# Fitting a helical minibinder to a MOSC domain

A surface that mixes arginines, aromatic rings and exposed loop backbone poses an awkward chemical problem: a binder must cover its nonpolar patches while compensating the polar groups for the water they lose. The target here, a MOSC domain-containing protein from Actinomycetes, presented such a site to an 84-residue minibinder. All structures and binding outcomes below came from computation, not laboratory measurement.

Target sequence, possibly one domain of the protein: MRVEVTALLAASRHAYEGRPADGPRPDPEPPLRREVRVRAGHGIVGDRYAGRPAHARAAVTLLAAESLDHLRAVLGDAVDATPPAMRRNVVLRGAPVDALAAPGRGGTGALFALDSGDGPVRFRAHRAAAPCRWMDTEIGDGAWAALRGRGGVRCEPLDDGVLRLGSAELTILEPARAVPPDAGHGPSGGMSPPSAATT

Starting binder: NDEDIENAFILYEMIEILEEMLIRLEEIMKKNKKNSKKVKKLIEEIYELISEVEFILETGNISEEEIKELQKIVEKLEKVVYSQ

Predicted starting complex, target first:
């Protein structure tokens, strides 16, 4: 499907060093990029989560630009509903971003490719990126509740490549699926970390 | 460090557990039960816990004491949710 990459973000530092009730802190550096380099199993070069093994399934976060539109529709046009306030890495317009996520425990997120002009970069979508209360402080009262189910998706990059602003092709290679056929999954039955599945 | 890696895995697993509780409570709400006010309150508590875990994951400030506290809260909440 044809989509647009409307924003790309990479930040070397965490912006929140306190509780949401402590208020916002200035961003230590401009996170917006015109292009980013993606490394398989690693993340976005220069991003705070890149190369962290525990975050491998969350190394690249996607957001629907339509989620920002929704914030403005619900809270008014004056709210700070911008890509930096959301801190997602890749903002896409025209993609079903939140539907890519794994639908519940034991489910599988979509396998998809994004090609913004330098060849396809494949991703495995994993869990939804849930909103948190600091978004009420950064964006405006009610943002946290308004973003439920609209917070974006945590993804694992499977290819090295480059993502650029502008027109792109998103291809869903495998749709998101509920509960896999081999689910030996008790209430205590978290399966092995994804790292155990390396080829 | 290795403790931070293990702590992050625990936090991601807590989110999975909390999201599963949401699915169950939403199914209960669909069945139009008379305890919908109590179920709505439980749903809001779960969203607040998910928000707190997401914030800890975003900041990278993970203490074993905070994780233990969250685990106790999630365990107590799990007992209440699955008794519905």
């Amino acid at each position: 499907m044809r989509v647009e990459v409307t924003a790309l973000l990479a930040a070397s530092r965490h912006a929140y060093e306190g509780r949401p009730a402590d208020g916002p802190r200035p961003d230590p550096e401009p996170p917006l990029r015109r292009e980013v380099r993606v490394r398989a199993g690693h993340g976005i070069v220069g991003d705070r989560y890149a190369g962290r093994p525990a975050h491998a399934r969350a190394a690249v976060t996607l957001l629907a630009a339509e989620s920002l539109d929704h914030l403005r529709a619900v809270l008014g046009d004056a709210v700070d509903a911008t890509p930096p306030a959301m801190r997602r890495n890749v903002v896409l317009r025209g993609a079903p971003v939140d539907a890519l996520a794994a639908p519940g425990r034991g489910g599988t997120g979509a396998l998809f490719a994004l090609d913004s002009g330098d060849g396809p970069v494949r991703f495995r979508a994993h869990r939804a990126a849930a909103p948190c209360r600091w978004m009420d402080t950064e964006i405006g009262d009610g943002a946290w509740a308004a973003l439920r189910g609209r917070g974006g998706v945590r993804c694992e990059p499977l290819d090295d490549g480059v993502l650029r602003l502008g027109s792109a092709e998103l291809t869903i290679l495998e749709p998101a699926r509920a509960v896999p056929p081999d689910a030996g999954h008790g209430p205590s039955g978290g399966m092995s970390p994804p790292s155990a599945a390396t080829t | 460090n290795d403790e931070d890696i293990e702590n992050a895995f625990i936090l991601y697993e807590m989110i999975e557990i909390l999201e599963e509780m949401l699915i169950r409570l939403e199914e209960i709400m669909k069945k139009n039960k008379k305890n919908s006010k109590k179920v709505k309150k439980l749903i809001e508590e779960i969203y607040e816990l998910i928000s707190e875990v997401e914030f800890i994951l975003e900041t990278g400030n993970i203490s074993e004491e905070e994780i233990k506290e969250l685990q106790k809260i999630v365990e107590k909440l799990e007992k209440v949710v699955y008794s519905q």

Binder helices 1 and 2 formed the main interface. Each design altered the best binder so far, called the reference.

## Helix 2 and the neighbouring arginines

The first design combined I17V and Y47F. Binder Ile17 had grazed target Arg105, while binder Tyr47 lay against target Trp144 and Arg148. With these changes, the complex was predicted to be less stable. Phe47 kept both partners and Val17 made no steady contact, so either the lost hydroxyl or the smaller aliphatic side chain could have been responsible.

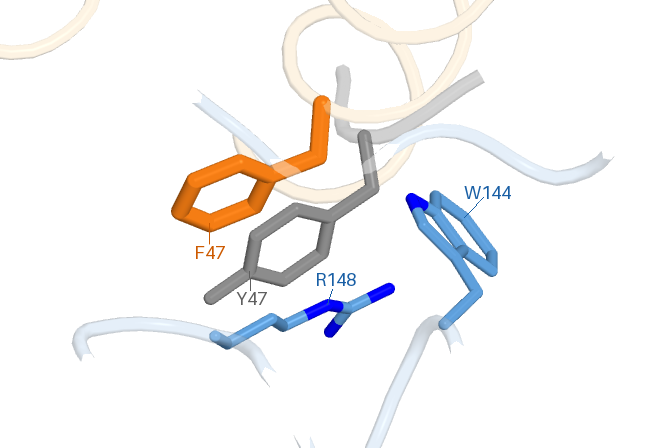
Y47F is shown beside target Trp144 and Arg148, with the old side chain gray, the new one orange and target residues blue. Each close-up shows one of several predicted models, with close polar atoms joined by dashes; the text goes by what most predictions agree on, which may be fewer bonds.

Next came E48M and F55N. Binder Glu48 had formed a salt bridge with target Arg133 and touched Trp144; binder Phe55 had nestled among target Tyr16, Gly18, Arg19, Pro20, Cys132 and Trp134. On this prediction, the pair made binding far weaker. The binder could not be placed reliably, perhaps because it had lost a charge pair and a broad ring contact together.

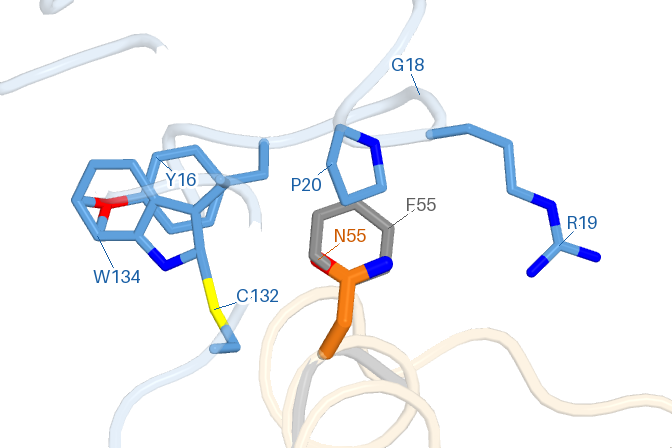
F55N is laid onto the earlier pose, near target Tyr16, Pro20, Cys132 and Trp134.

E19Q and E48D altered two binder glutamates, paired with target Arg127 and Arg133 respectively. This binder roughly matched the reference in predicted binding and was not adopted. Asp48 kept its salt bridge without the packing against target Trp144, suggesting that charge mattered more than length there. Binder positions 16 and 19 both lost their bridges to target Arg127, although binder Tyr12 and Ile15 now leaned against it.

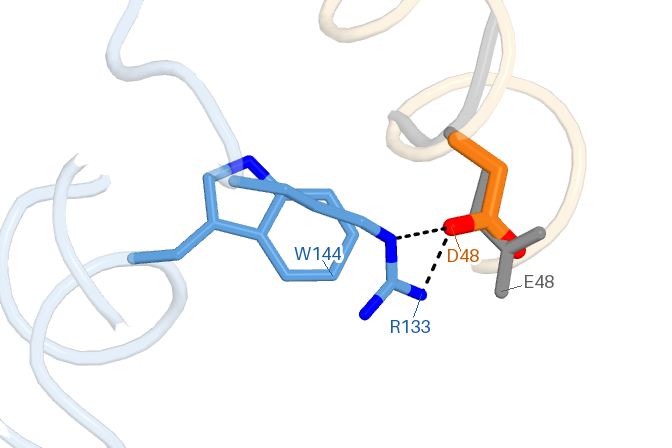
E48D is shown with target Arg133 and Trp144.

S51D and E54D changed the middle of helix 2. Binder Ser51 had touched target Cys132 and Trp144 and hydrogen-bonded to the Arg133 backbone; binder Glu54 had bonded to the target's Ala130 backbone and paired with Arg154. In modelled binding, the variant was severely impaired. No dependable arrangement emerged. Asp51 may have forced a charge into a snug space, or Asp54 may have fallen short of its partners.

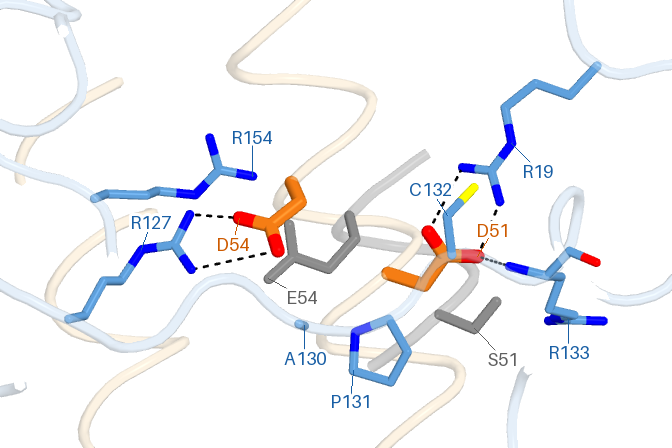
S51D and E54D are shown with target Ala130, Cys132, Arg133 and Arg154.

## Helix 1 and the edges of the site

E16D and E19R replaced two binder glutamates that had formed salt bridges with target Arg127, Glu16 also reaching target Arg105. The prediction suggested a more potent binder, and this design became the reference. Asp16 rested against both arginines and kept the Arg127 bridge, while binder Arg19 only brushed target Ala128. Binder Tyr12 and Glu20 gained packing against target Arg127 and Arg105 respectively. Helix 1 may have settled more closely, though neither change could be credited alone.

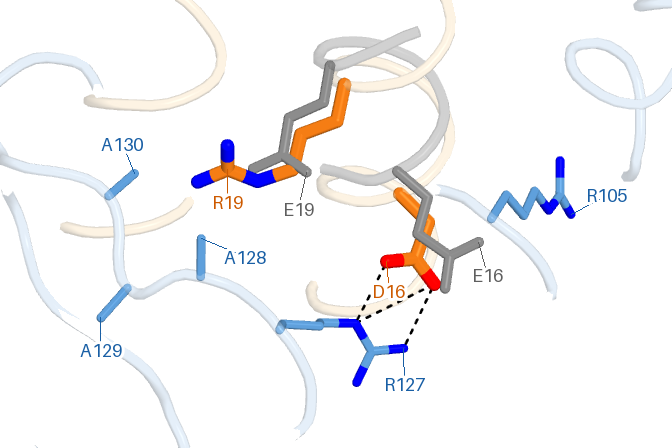
E16D and E19R are shown with target Arg105, Arg127 and Ala128.

E13Q and Y82F followed. Binder Glu13 had paired with target Arg105, and binder Tyr82, on helix 3, had touched target Pro187. Set against the reference, the pair was predicted to underperform by a wide margin. The placement was too uncertain to reveal whether the missing charge or the missing hydroxyl mattered.

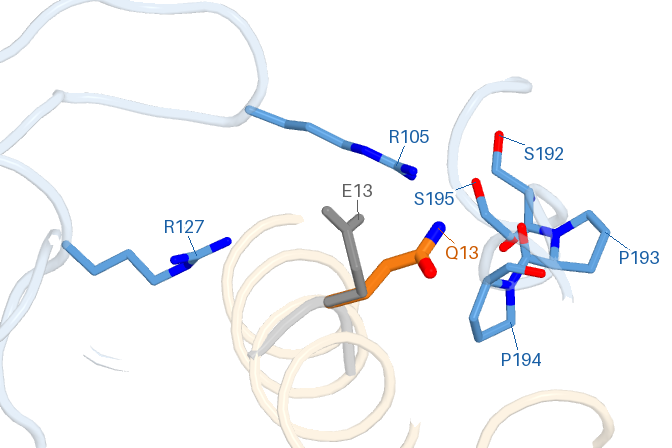
E13Q is overlaid on the earlier pose, near target Arg105 and Arg127.

E3Q and E44Q turned two acids into amides. Binder Glu3 had no lasting target contact, whereas Glu44 had a salt bridge to target Arg148. With both changes, the complex was expected to be much less stable. No reliable geometry remained. Loss of the Arg148 pairing seemed the likelier cause, although reduced overall negative charge could have contributed.

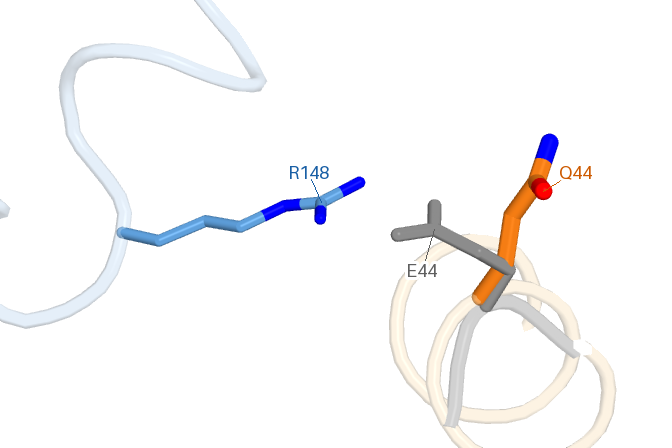
E44Q is laid onto the earlier pose beside target Arg148.

Another design joined A8Q with E48Y. Binder Ala8 had skimmed target Ala54 and His55, and binder Glu48 had engaged target Arg133 and Trp144. By this prediction, the changes weakened binding. Gln8 met target Ala54, and Tyr48 lay against target Arg133 without a salt bridge. Binder Ile5 lost its contact with target Ala54, and binder Glu54 its hydrogen bond to target Ala130. The new packing apparently did not repay these losses.

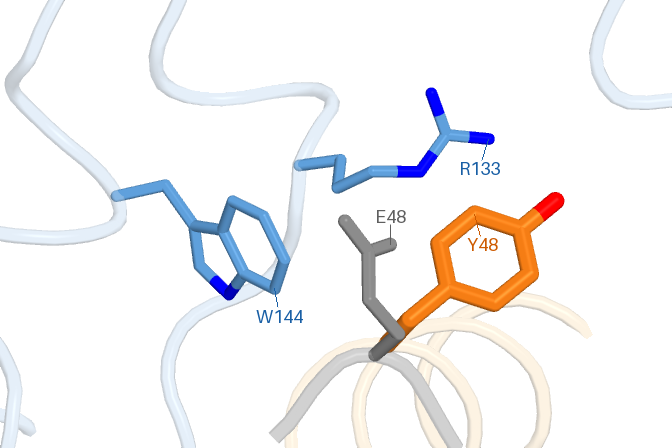
E48Y is shown with target Arg133 and Trp144.

## Contacts along the target's loops

Y12Q and E58S changed two well-connected residues. Binder Tyr12 had hydrogen-bonded to target His55 and Arg127 and touched Ala58 and Arg154; binder Glu58 had paired with target Arg48 and hydrogen-bonded to His14 and Tyr49. Predicted binding was greatly impaired. The binder found no trustworthy placement, plausibly because glutamine lacked the ring's surface and serine lacked the acid's reach and charge.

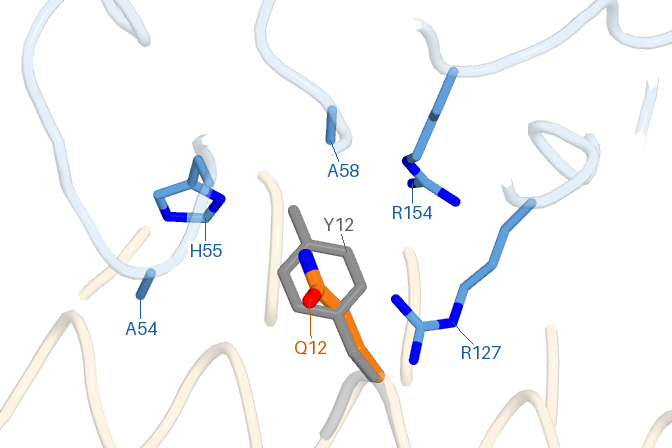
Y12Q is overlaid on the earlier pose, among target His55, Ala58, Arg127 and Arg154.

E44R and Y82L replaced the binder's partners for target Arg148 and Pro187 respectively. The computation suggested a far less potent binder. Its contacts could not be assigned with confidence. An arginine facing Arg148 would be expected to repel it, but binder Tyr82 had now been replaced in two large predicted losses and might also have mattered.

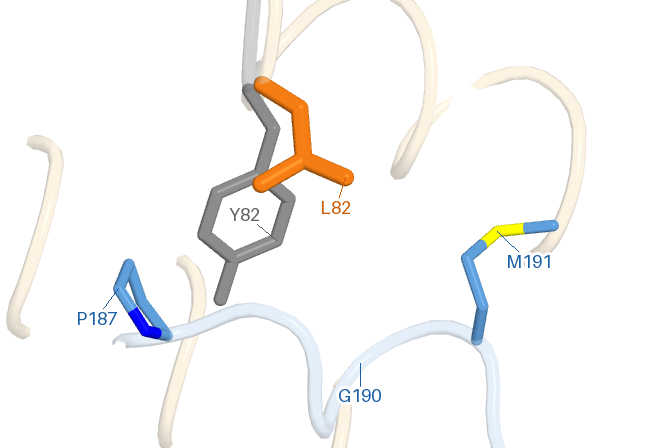
Y82L is laid onto the earlier pose, near target Pro187, Gly190 and Met191.

E13H was paired with L57I. Binder Glu13 had bridged to target Arg105, while binder Leu57 lightly touched target His14, Tyr49, His55 and Arg154. In predicted standing, this set was about level with the reference, which stayed in place. His13 merely grazed target Arg127, and the Ile57 backbone hydrogen-bonded to target Tyr49. The salt bridge at binder position 13 thus looked dispensable, making its loss a doubtful explanation for the result of E13Q with Y82F.

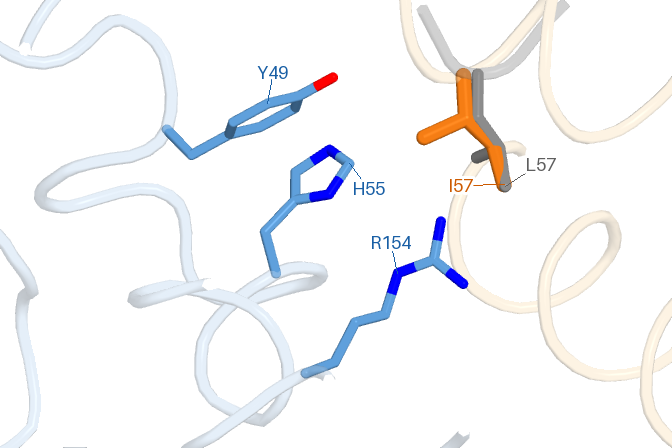
L57I is shown with target Tyr49, His55 and Arg154.

F55H came with Q71K. In the reference, binder Phe55 touched target Tyr16, Pro20 and Trp134, while binder Gln71 on helix 3 had no steady target partner. With these changes, the complex was predicted to be more stable, and both were carried forward. His55 retained target Tyr16 and Trp134, and binder Glu58 gained packing against Tyr16. A smaller, more polar ring may have suited this aromatic patch, though an indirect effect of Lys71 remained possible.

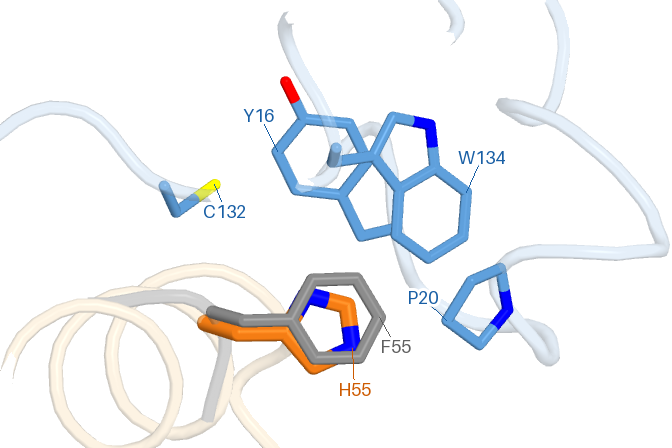
F55H is shown with target Tyr16, Pro20, Cys132 and Trp134.

## Around target Arg105, Arg48 and Arg148

A8I and E20D altered binder Ala8, in faint contact with target Ala54 and His55, and binder Glu20, which rested on target Arg105. On this prediction, binding was essentially no different, and the reference was retained. Ile8 packed against both neighbours and Asp20 added a salt bridge to Arg105. The contacts did not explain why these additions brought no benefit.

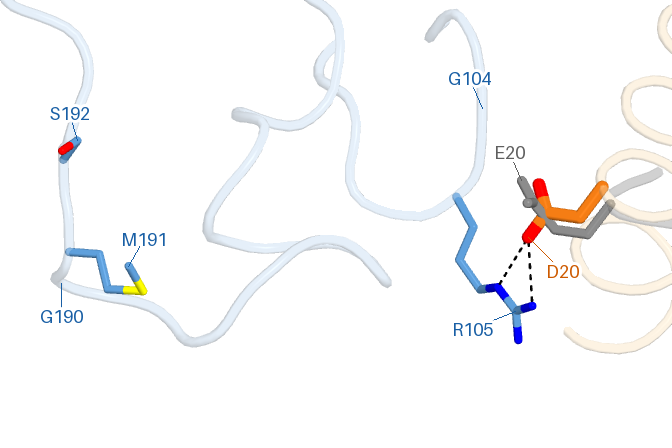
E20D is shown with target Gly104 and Arg105.

I17V returned alongside E58A. Binder Ile17 had only brushed target Arg105, whereas binder Glu58 had paired with target Arg48 and Arg87 and contacted His14, Tyr16 and Tyr49. In computed binding, the variant was heavily impaired. It had no well-defined placement. Losing the carboxylate was a plausible cause, consistent with the design containing E58S, although I17V had also appeared in an earlier predicted loss.

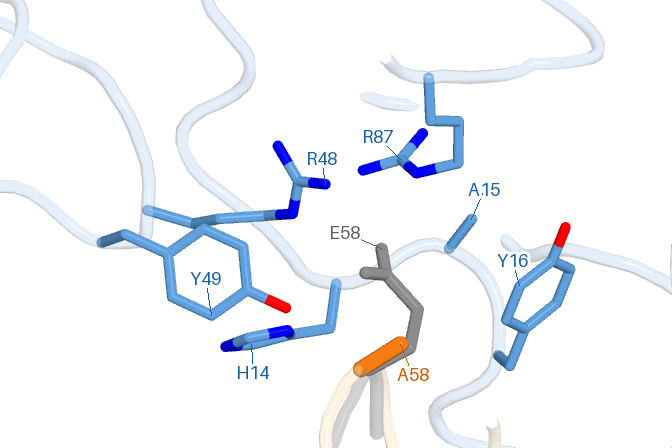
E58A is overlaid on the earlier pose, among target His14, Tyr16, Arg48, Tyr49 and Arg87.

Y47F was then combined with E45K. Binder Tyr47 lay against target Trp144 and Arg148, and binder Glu45 had no persistent target contact. The prediction suggested a binder about as potent as the reference, and neither change was kept. Phe47 again preserved both contacts. The hydroxyl therefore seemed unnecessary, which pointed toward I17V in the first design, although the reference had changed since then.

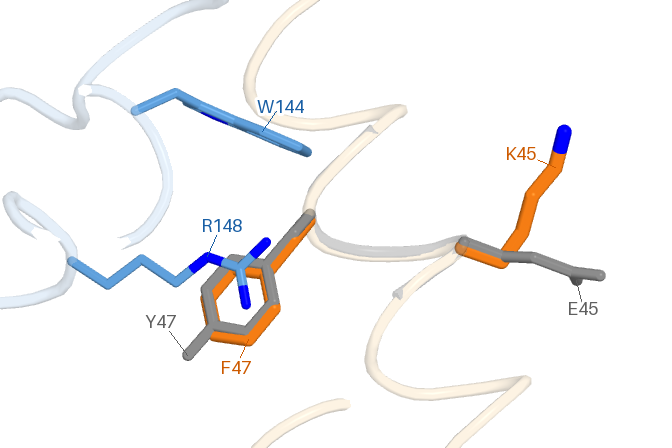
Y47F and E45K are shown with target Trp144 and Arg148.

E20K and Y47L replaced the binder's acid beside target Arg105 and its ring against target Trp144 and Arg148. Compared with the reference, this set was predicted to fall far behind. No clear binding geometry emerged. Lysine may have repelled Arg105, and leucine may have been a poor substitute for a flat ring.

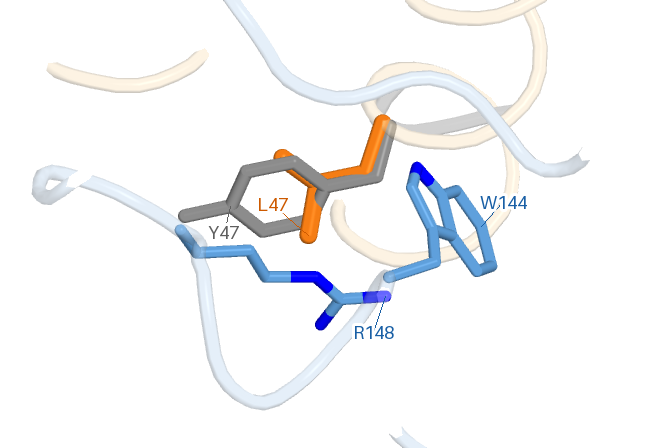
Y47L is laid onto the earlier pose beside target Trp144 and Arg148.

I15Q and E44Y changed binder Ile15, which skimmed target Arg154, and binder Glu44, the salt-bridge partner of target Arg148. With this pair, the modelled complex was less stable. Gln15 hydrogen-bonded to target Arg154, while Tyr44 bonded to target Arg133 and touched Trp144. Binder Arg19 reached the target's Ala128 backbone but approached the like-charged Arg154. Binder Ser51 lost its packing against target Cys132, and binder Glu54 its hydrogen bond to target Ala130. The new bonds probably could not offset these disturbances and the missing salt bridge.

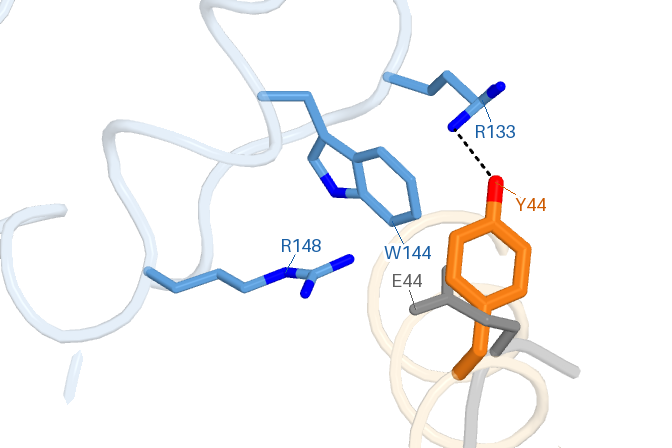
E44Y is shown with target Arg133, Trp144 and Arg148.

## The interface as a whole

The best design carried E16D, E19R, F55H and Q71K. It was predicted to bind far better than the starting binder, with a confidently modelled interface.

Final binder: NDEDIENAFILYEMIDILREMLIRLEEIMKKNKKNSKKVKKLIEEIYELISEVEHILETGNISEEEIKELKKIVEKLEKVVYSQ

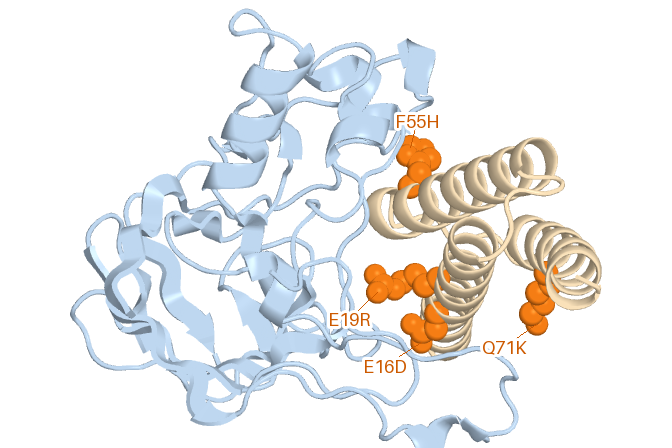
The whole final complex is shown with the target pale blue, the binder pale orange and the side chains changed by E16D, E19R, F55H and Q71K as orange spheres.

Because changes came in pairs, preferences at single positions remained inferences. On binder helix 2, the predictions favored acids facing the target's arginines: Glu44 for Arg148, glutamate or aspartate at 48 for Arg133, Glu54 for Arg154, and Glu58 for Arg48 and Arg87. Between these, they favored a small, neutral serine at 51, tyrosine or phenylalanine at 47 against target Trp144 and Arg148, and a ring such as histidine at 55 against target Tyr16 and Trp134. On binder helix 1, they favored Tyr12 against target His55 and the short acid Asp16, accompanied by Arg19, near target Arg127.

The predictions argued against removing the binder's acids at 44, 48 or 58, giving up its rings at 12, 47 or 55, placing lysine at 20, or putting aspartate at both 51 and 54. Binder Ile17 and Tyr82 also seemed safer left alone. Extra contacts did not by themselves improve predicted binding, particularly when they came at the expense of an established charge pair on helix 2.